# Side-chain variants of a minibinder against a mycobacterial ESX-1 secretion-associated protein

Target, an ESX-1 secretion-associated protein from Mycobacteriaceae: MTMSAPLSPLEITAGHIRVLADQQSQAARAVRDARLKAVDVNTRVETTHGTVCDDTAKALKRAEDERKRATNMVQAQSEDLAVKLEHAAEKYDARDAQEKRNVDQQMQPGG

Starting design, a 64-residue helical minibinder: SNPLADAVVRFQIMILRELGGSPDPEAKEIARELAPDALRTVRNNDVDPELTRQVREVVAEINS

Predicted complex (target, then binder):
């Protein structure tokens, strides 16, 4: 959709907030997909690398566990942000609907 | 730095700047609600130090 001329750069609408929420939801899914790929790589290394060096295997396991924890934390924060942006868009819609009702009531003689 | 965390933080900064820079008090209130999430992200993850600085700057402006 093409808009005619941009208004003030400080104009915010519920639609703009929803675009941001959709972008954040897509980023959260990309983080989830990257997390799942990292788990898959770790599984293949453990399966195909049948070394008997116990210390090396433990170090690799600890490194992968730390990476998983960090990625899980990013995913959870991304999902929480997307939810909060969706709630913010709902707040904007509710505020705009309330303002519309107030204006309409001023123009109607009560009923 | 973790490029996934960097991507999330870039989105958080953009959102906070757009909402916190609005003269609309509802937009500013939403920015204040979202600011702790950005601080948590940069505290808990390996994020580019420049992005961490930008988060702290924008959050300070929102809370001022």

The site on the target is mostly helical. It combines residues between His16 and Val31 with a stretch from Ala70 to Arg95, along with the loop residues Leu10 and Ile12. All structures and the effects of all edits are computed predictions, not measurements.

Each variant is made from, and compared with, the working design, meaning the best sequence up to that point. Initially this is the starting design, which the prediction cannot place reliably on the target.

## The end of binder helix 2 and the face of helix 1

N44I leaves predicted binding unchanged. The edit replaces an amide at the end of binder helix 2 with a branched hydrocarbon, but neither sequence has a dependable position on the target, so there are no contacts to compare. Asn44 stays.

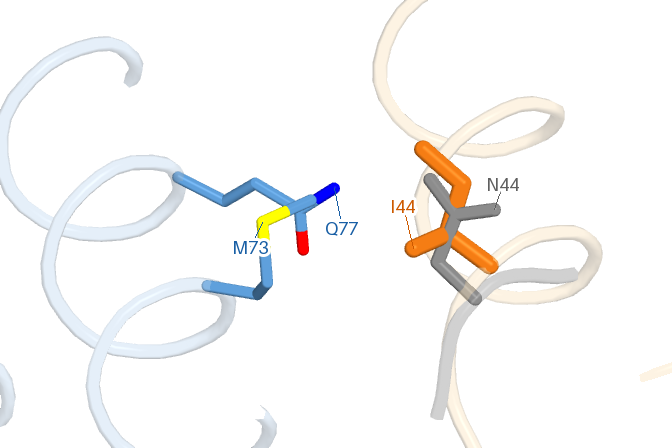
N44I is shown near target Met73 and Gln77, with the old side chain in gray, the new one in orange and target residues in blue. Each close-up shows one of several predicted models, with close polar atoms joined by dashes; the discussion ignores those that don't recur across predictions.

T41N comes out level with the starting design in the prediction. One small polar side chain replaces another in helix 2, and the binder's placement remains uncertain. The edit is not kept.

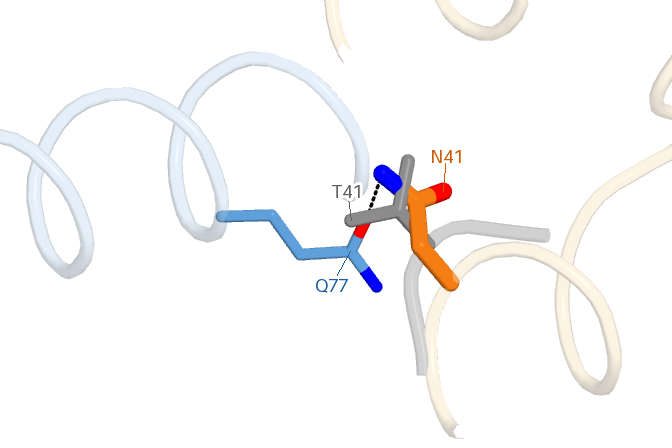
T41N is shown with target Gln77.

V8L gives a large predicted gain. The binder now adopts a well-defined position, with Leu8 of helix 1 resting against target Gln77 and Ser78. Leucine reaches farther than valine and is more favorable in a helix, so it may both fill space at the interface and steady helix 1. This variant becomes the working design.

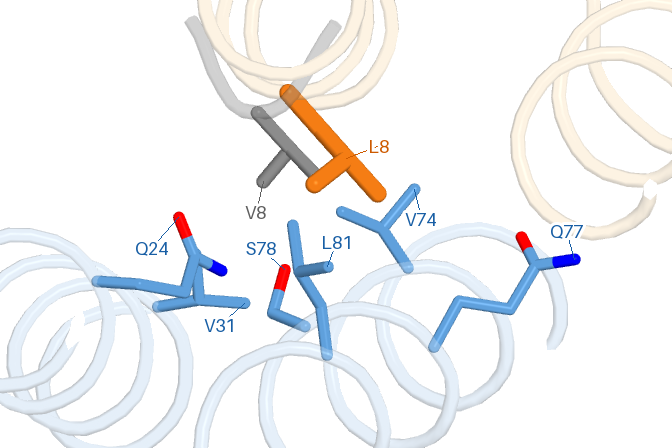
V8L is shown among target Gln24, Val31, Val74, Gln77, Ser78 and Leu81.

## The target helix from Lys84 to Arg95

With E33H, predicted binding is unchanged. Glu33 in binder helix 2 forms a salt bridge with target Lys91, whereas histidine finds no consistent partner; elsewhere, binder Glu18 gains contact with target Leu10. The bridge appears dispensable in this setting, but the edit offers no advantage and is left out.

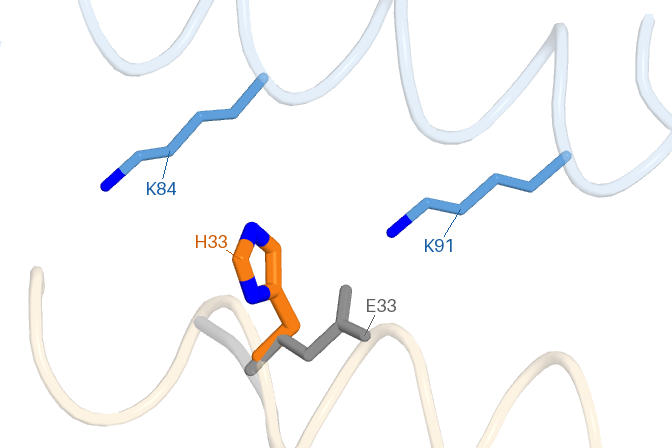
E33H is shown beside target Lys84 and Lys91.

N2D/I15W/D37P comes out far behind in the prediction. In the working design, binder Asn2 grazes target Ala70 and Val74, Ile15 lies against target Leu85, and Asp37 forms a salt bridge with target Lys84 despite the nearby negative charge of target Asp80. The variant has no reliable placement at all and is discarded. Tryptophan may be too bulky for position 15, and proline may disrupt helix 2, but their effects cannot be separated from each other or from that of N2D.

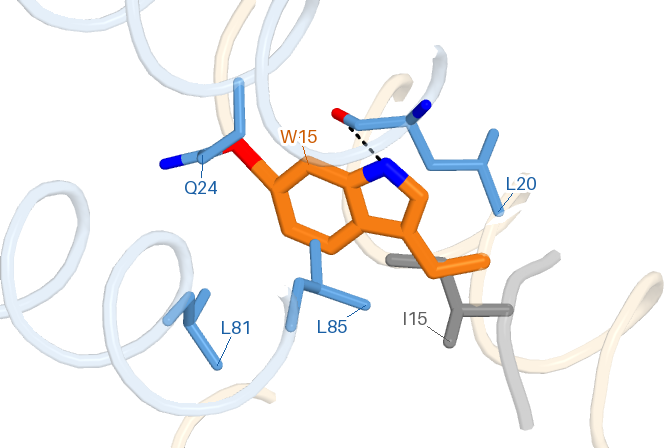
I15W is shown with target Leu20, Gln24, Leu81 and Leu85.

E26L improves predicted binding. Glu26, near the start of binder helix 2, touches target Tyr92, while leucine also lies against target Lys91 and Arg95. Lysine and arginine carry their charges on long hydrocarbon stems, which together with the tyrosine ring plausibly offer a good surface for a nonpolar side chain. Binder Ala27 loses contact with target Ile12, but the balance is favorable and Leu26 joins the working design.

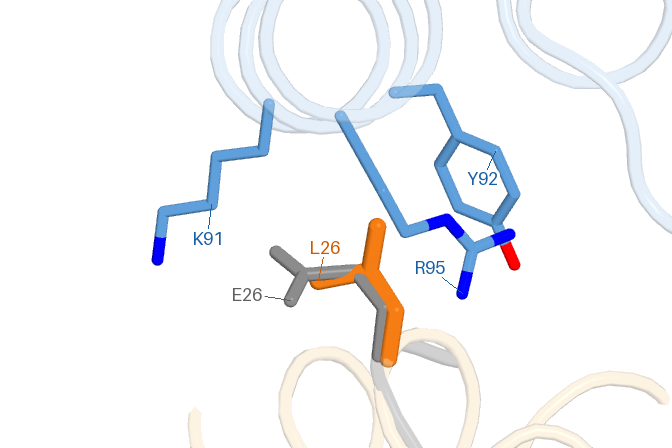
E26L is shown against target Lys91, Tyr92 and Arg95.

## The surfaces around target Ile12 and Gln77

E18K/L19E/E29D produces a predicted loss. In binder helix 1, Lys18 still touches target His16 but lacks glutamate's hydrogen bond to it and its contact with target Ile12. Position 19 also leaves Ile12 and instead hydrogen-bonds to target Tyr92, which loses its bond to binder Asp24. In helix 2, the shorter Asp29 gives up the salt bridge to target Lys91. Uncovering the nonpolar Ile12 is one plausible cause among several, and none of the edits is kept.

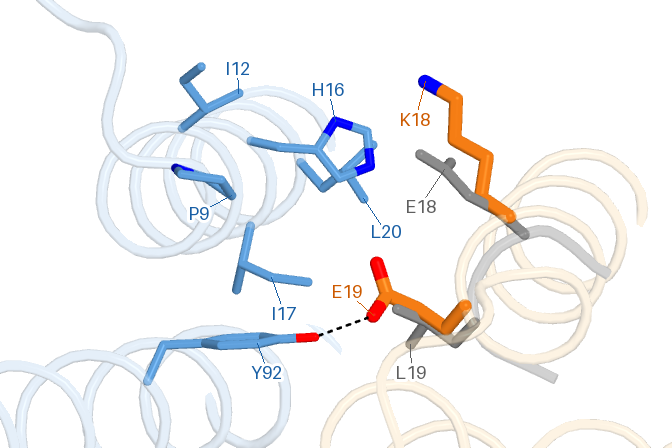
E18K and L19E are shown with target Pro9, Ile12, His16, Ile17, Leu20 and Tyr92.

N44E makes no appreciable difference to predicted binding. Binder position 44 trades contact with target Met73 for a hydrogen bond to target Gln77, perhaps an even exchange. The working design retains Asn44.

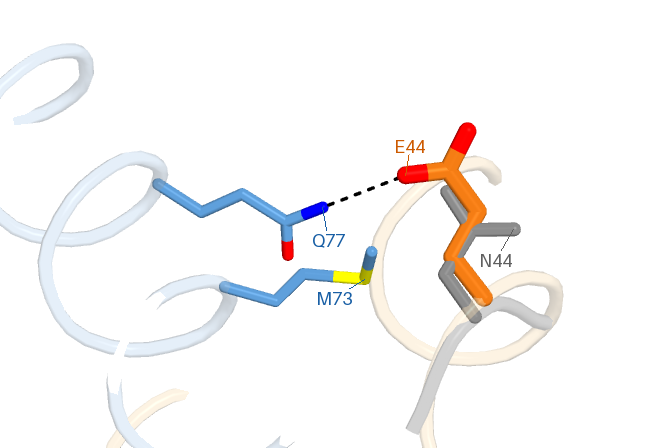
N44E is shown near target Met73 and Gln77.

For L8W/T41N/N44Y, predicted binding is greatly reduced. Binder Trp8 meets target Gln24, Val74 and Ser78 and hydrogen-bonds to the serine, but lacks leucine's contact with target Gln77. Binder Asn41 only brushes Gln77, where threonine makes a hydrogen bond, and Tyr44 stays against target Met73. The bulky indole or the looser hold on Gln77 could be responsible, though no edit is isolated. The variant is set aside despite its new contacts.

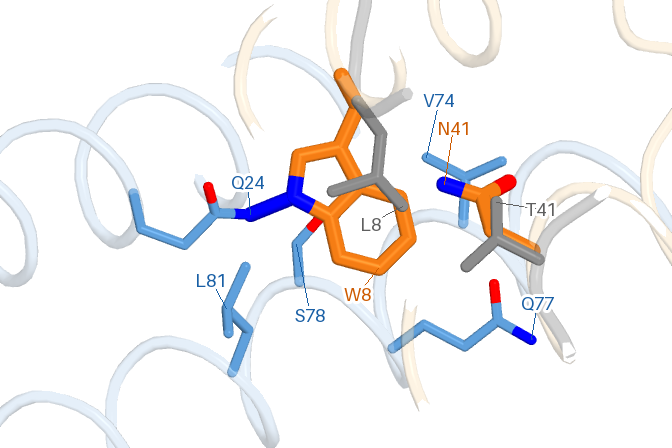
L8W and T41N are shown with target Gln24, Val74, Gln77, Ser78 and Leu81.

## Binder helix 3 and the loops

A60G brings neither a predicted gain nor a loss. Position 60 lies in binder helix 3 and makes no lasting contact with the target as either residue, which fits the lack of effect. Ala60 is retained.

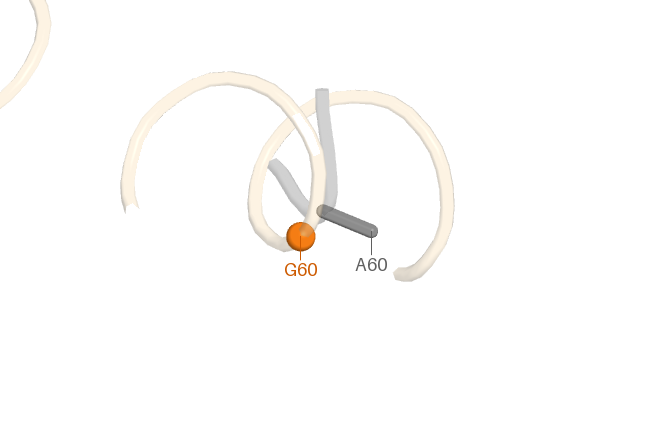
A60G is shown with no target residue close enough to be drawn.

D24Q/L26E/A27K results in a large predicted loss. In the working design, binder loop residue Asp24 hydrogen-bonds to target Tyr92 and pairs with target Arg95, Leu26 covers the same patch, and the Ala27 backbone also bonds to Tyr92. In the variant, all three positions contact target Thr13; Glu26 also meets target Leu10 and Tyr92, and Lys27 bonds to target His16. Contacts change at binder Ile15, Leu19 and Leu34 too, suggesting that the binder shifts when its hold around Arg95 is released. Reversing the favorable E26L edit probably contributes, and the variant is dropped.

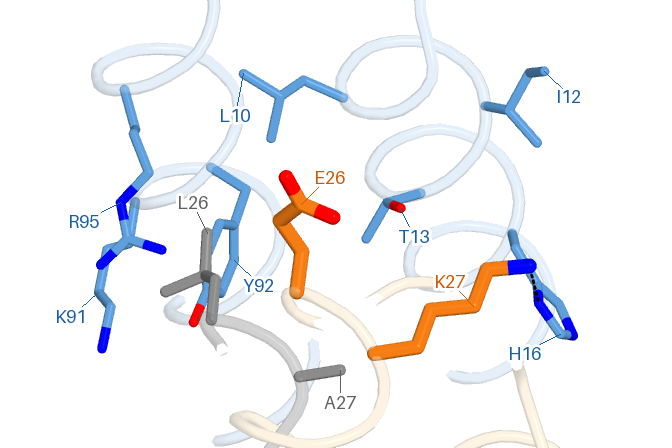
L26E and A27K are shown with target Leu10, Ile12, Thr13, His16, Lys91, Tyr92 and Arg95.

N2Y leaves predicted binding where it stands. In the binder's N-terminal loop, asparagine only skims target Ala70 and Val74, whereas tyrosine rests against both and against target Thr71, to which it hydrogen-bonds. The added contacts do not explain the flat result, and the edit is not adopted.

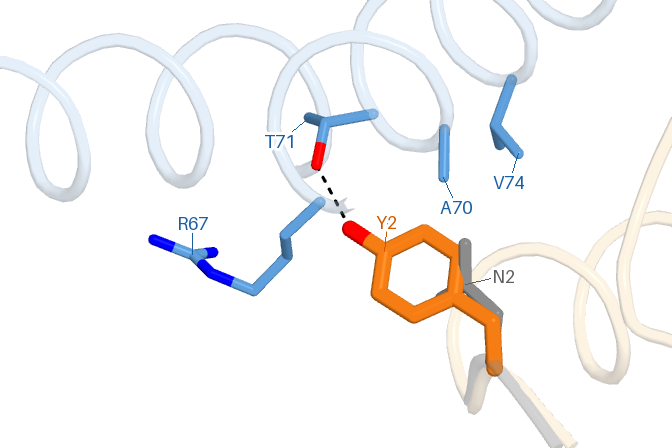
N2Y is shown beside target Arg67, Ala70, Thr71 and Val74.

## The patches at target Leu20 and Met73

L19F/R40N/N44E comes out ahead in the prediction. Binder Phe19 keeps leucine's contact with target Ile12 and extends to target Ile17 and Leu20, and binder Ile15 now reaches Leu20 as well. R40N removes a positive charge near target Lys84, leaving an amide that lightly touches target Gln77. Binder Glu44 stays on target Met73 and hydrogen-bonds to Gln77, while binder Thr41 loses its bond to Gln77 and binder Phe11 its contact with target Gln23.

Since N44E alone is neutral, fuller nonpolar coverage and relief of charge repulsion are the likelier explanations, although neither is tested separately. All three edits enter the working design.

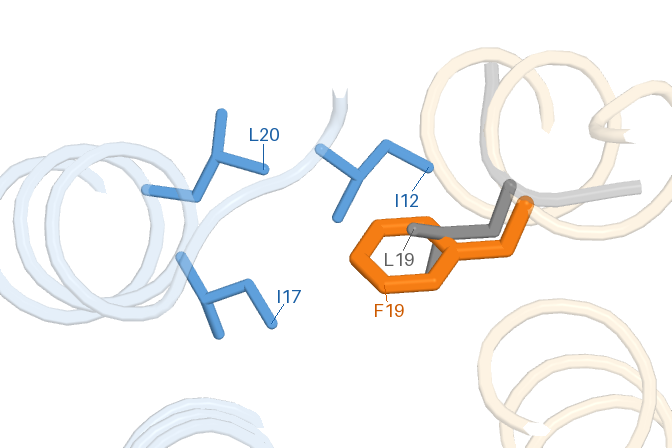
L19F is shown against target Ile12, Ile17 and Leu20.

With E44D, predicted binding holds steady. The shorter acid at the end of binder helix 2 still touches target Met73 and hydrogen-bonds to target Gln77, so this difference in length seems unimportant. Glu44 remains.

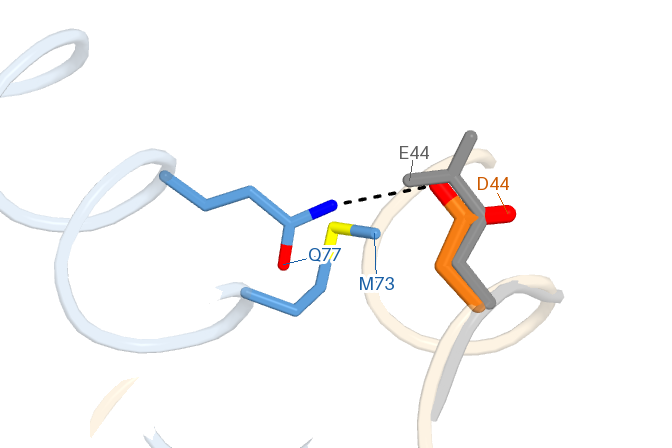
E44D is shown with target Met73 and Gln77.

E18L/E29K/E44Q is about even with the working design in the prediction. Binder Leu18 keeps target Ile12 but loses target His16, Lys29 turns a salt bridge with target Lys91 into a meeting of like charges, and Gln44 preserves the contacts of glutamate. Binder Phe19 also parts from target Leu20, and binder Asp24 loses its hydrogen bond to target Tyr92. These contacts would suggest a penalty, so they are either minor or offset in some unseen way. The edits are not carried forward.

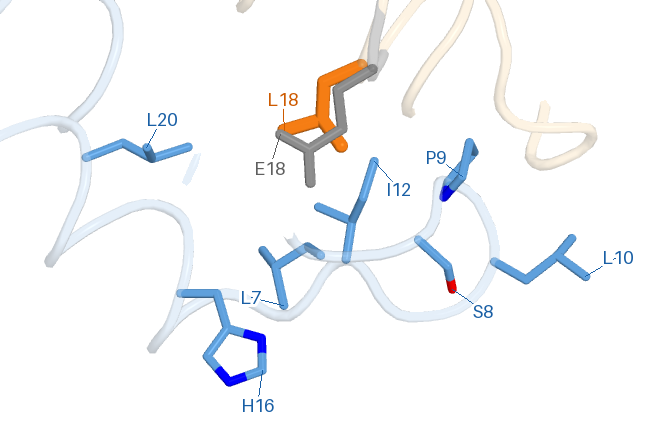
E18L is shown with nearby target residues, including Leu10, Ile12, His16 and Leu20.

## The central face and target Lys91

I15L has no clear effect on predicted binding. Leucine in binder helix 1 keeps isoleucine's contacts with target Leu20 and Leu85 and adds target Leu81. That addition may be offset as binder Phe19 loses Leu20 and binder Asp24 loses its bond to target Tyr92. Ile15 stays.

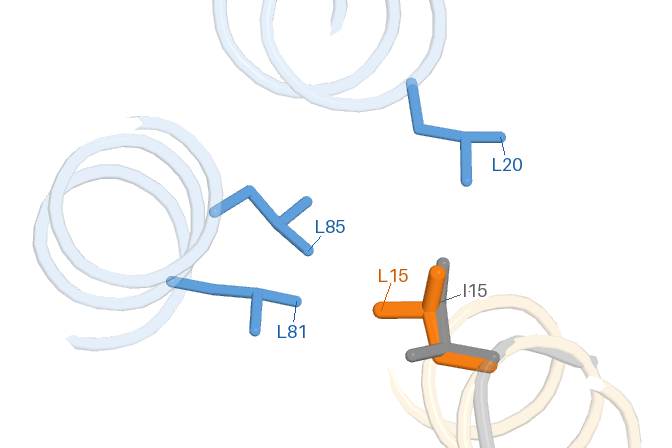
I15L is shown among target Leu20, Leu81 and Leu85.

L34Y comes out neither ahead nor behind in the prediction. Leu34 in binder helix 2 rests on target Lys84; tyrosine spreads to target Leu81 and Leu85 as well and hydrogen-bonds to the backbone of Lys84 and Leu85. Meanwhile, binder Glu29 loses its bridge to target Lys91, and binder Asp37 no longer lies snugly against Lys84. The larger ring may gain its contacts at the expense of others, and it is not kept.

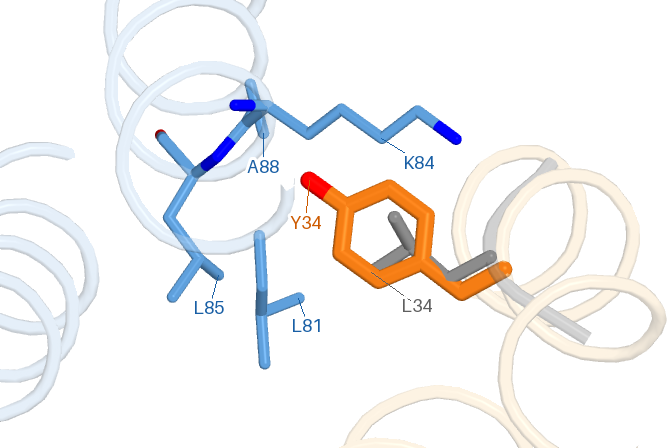
L34Y is shown with target Leu81, Lys84, Leu85 and Ala88.

I15V leaves predicted binding unchanged. The smaller binder side chain loses target Leu20 and only just reaches target Leu85. Together with I15L, this suggests that position 15 accepts modest aliphatic residues without needing an exact fit. The working design keeps isoleucine.

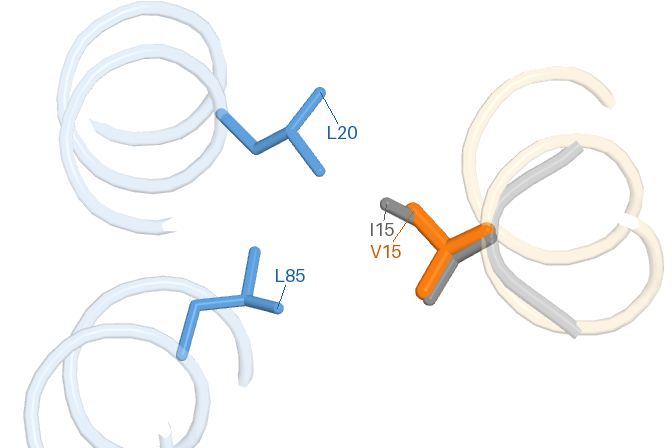
I15V is shown near target Leu20 and Leu85.

E33D yields no predicted gain or loss. Either acid at this position in binder helix 2 forms a salt bridge with target Lys91, consistent with an equivalent substitution. Glu33 is retained.

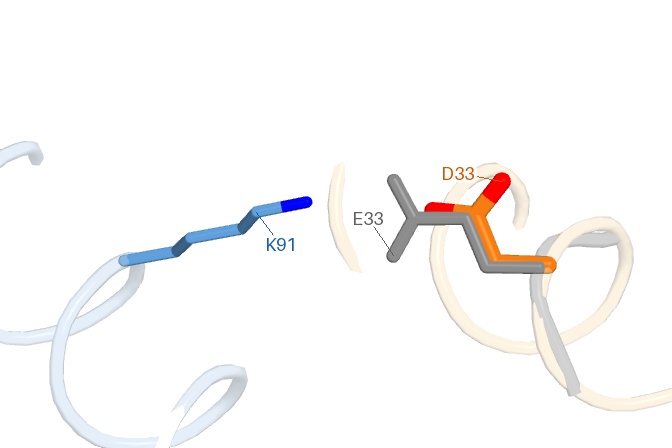
E33D is shown beside target Lys91.

## The interface as a whole

The best design overall carries V8L/L19F/E26L/R40N/N44E. It comes out far ahead of the starting design in the prediction, and its interface is modelled with confidence.

Final sequence: SNPLADALVRFQIMILREFGGSPDPLAKEIARELAPDALNTVRENDVDPELTRQVREVVAEINS

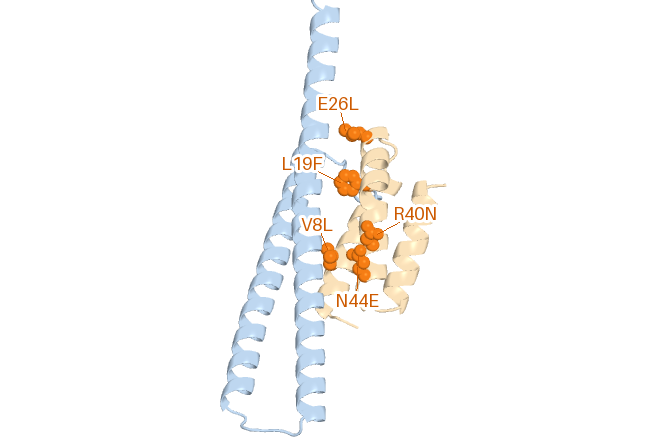
The whole complex is shown with the target in pale blue, the binder in pale orange and the side chains that differ from the start as orange spheres.

The predictions favor a binder whose first helix presents a continuous nonpolar face. Leucine at position 8, against target Gln77 and Ser78, has the strongest support from a single edit. Binder Leu4 meets target Val31, and binder Phe11 lies among target Leu20, Gln24, Leu81 and Leu85, although neither is varied here. Position 15 accepts isoleucine, leucine or valine. Phenylalanine at position 19 covers target Ile12, Ile17 and Leu20, with support only from a combined variant.

On helix 2, the predictions favor leucine over glutamate at position 26, against target Lys91, Tyr92 and Arg95, with the binder's loop residue Asp24 supplying polar contacts alongside. A neutral residue at position 40 may suit the neighborhood of target Lys84, which pairs with binder Asp37. The binder's acids at positions 29 and 33 complement target Lys91, but either bridge can be lost without a clear predicted cost, and position 44 tolerates acids and amides alike.

The changes to avoid appear only in combinations, so each is a suspect rather than a proven cause: tryptophan at binder position 8 or 15, proline within helix 2, a charge at position 19, and joint replacement of residues 24, 26 and 27. Extra contacts alone, such as those of tyrosine at position 2 or 34, do not ensure better predicted binding. The most consistent preference is for nonpolar side chains sized to fit the target surface in front of them.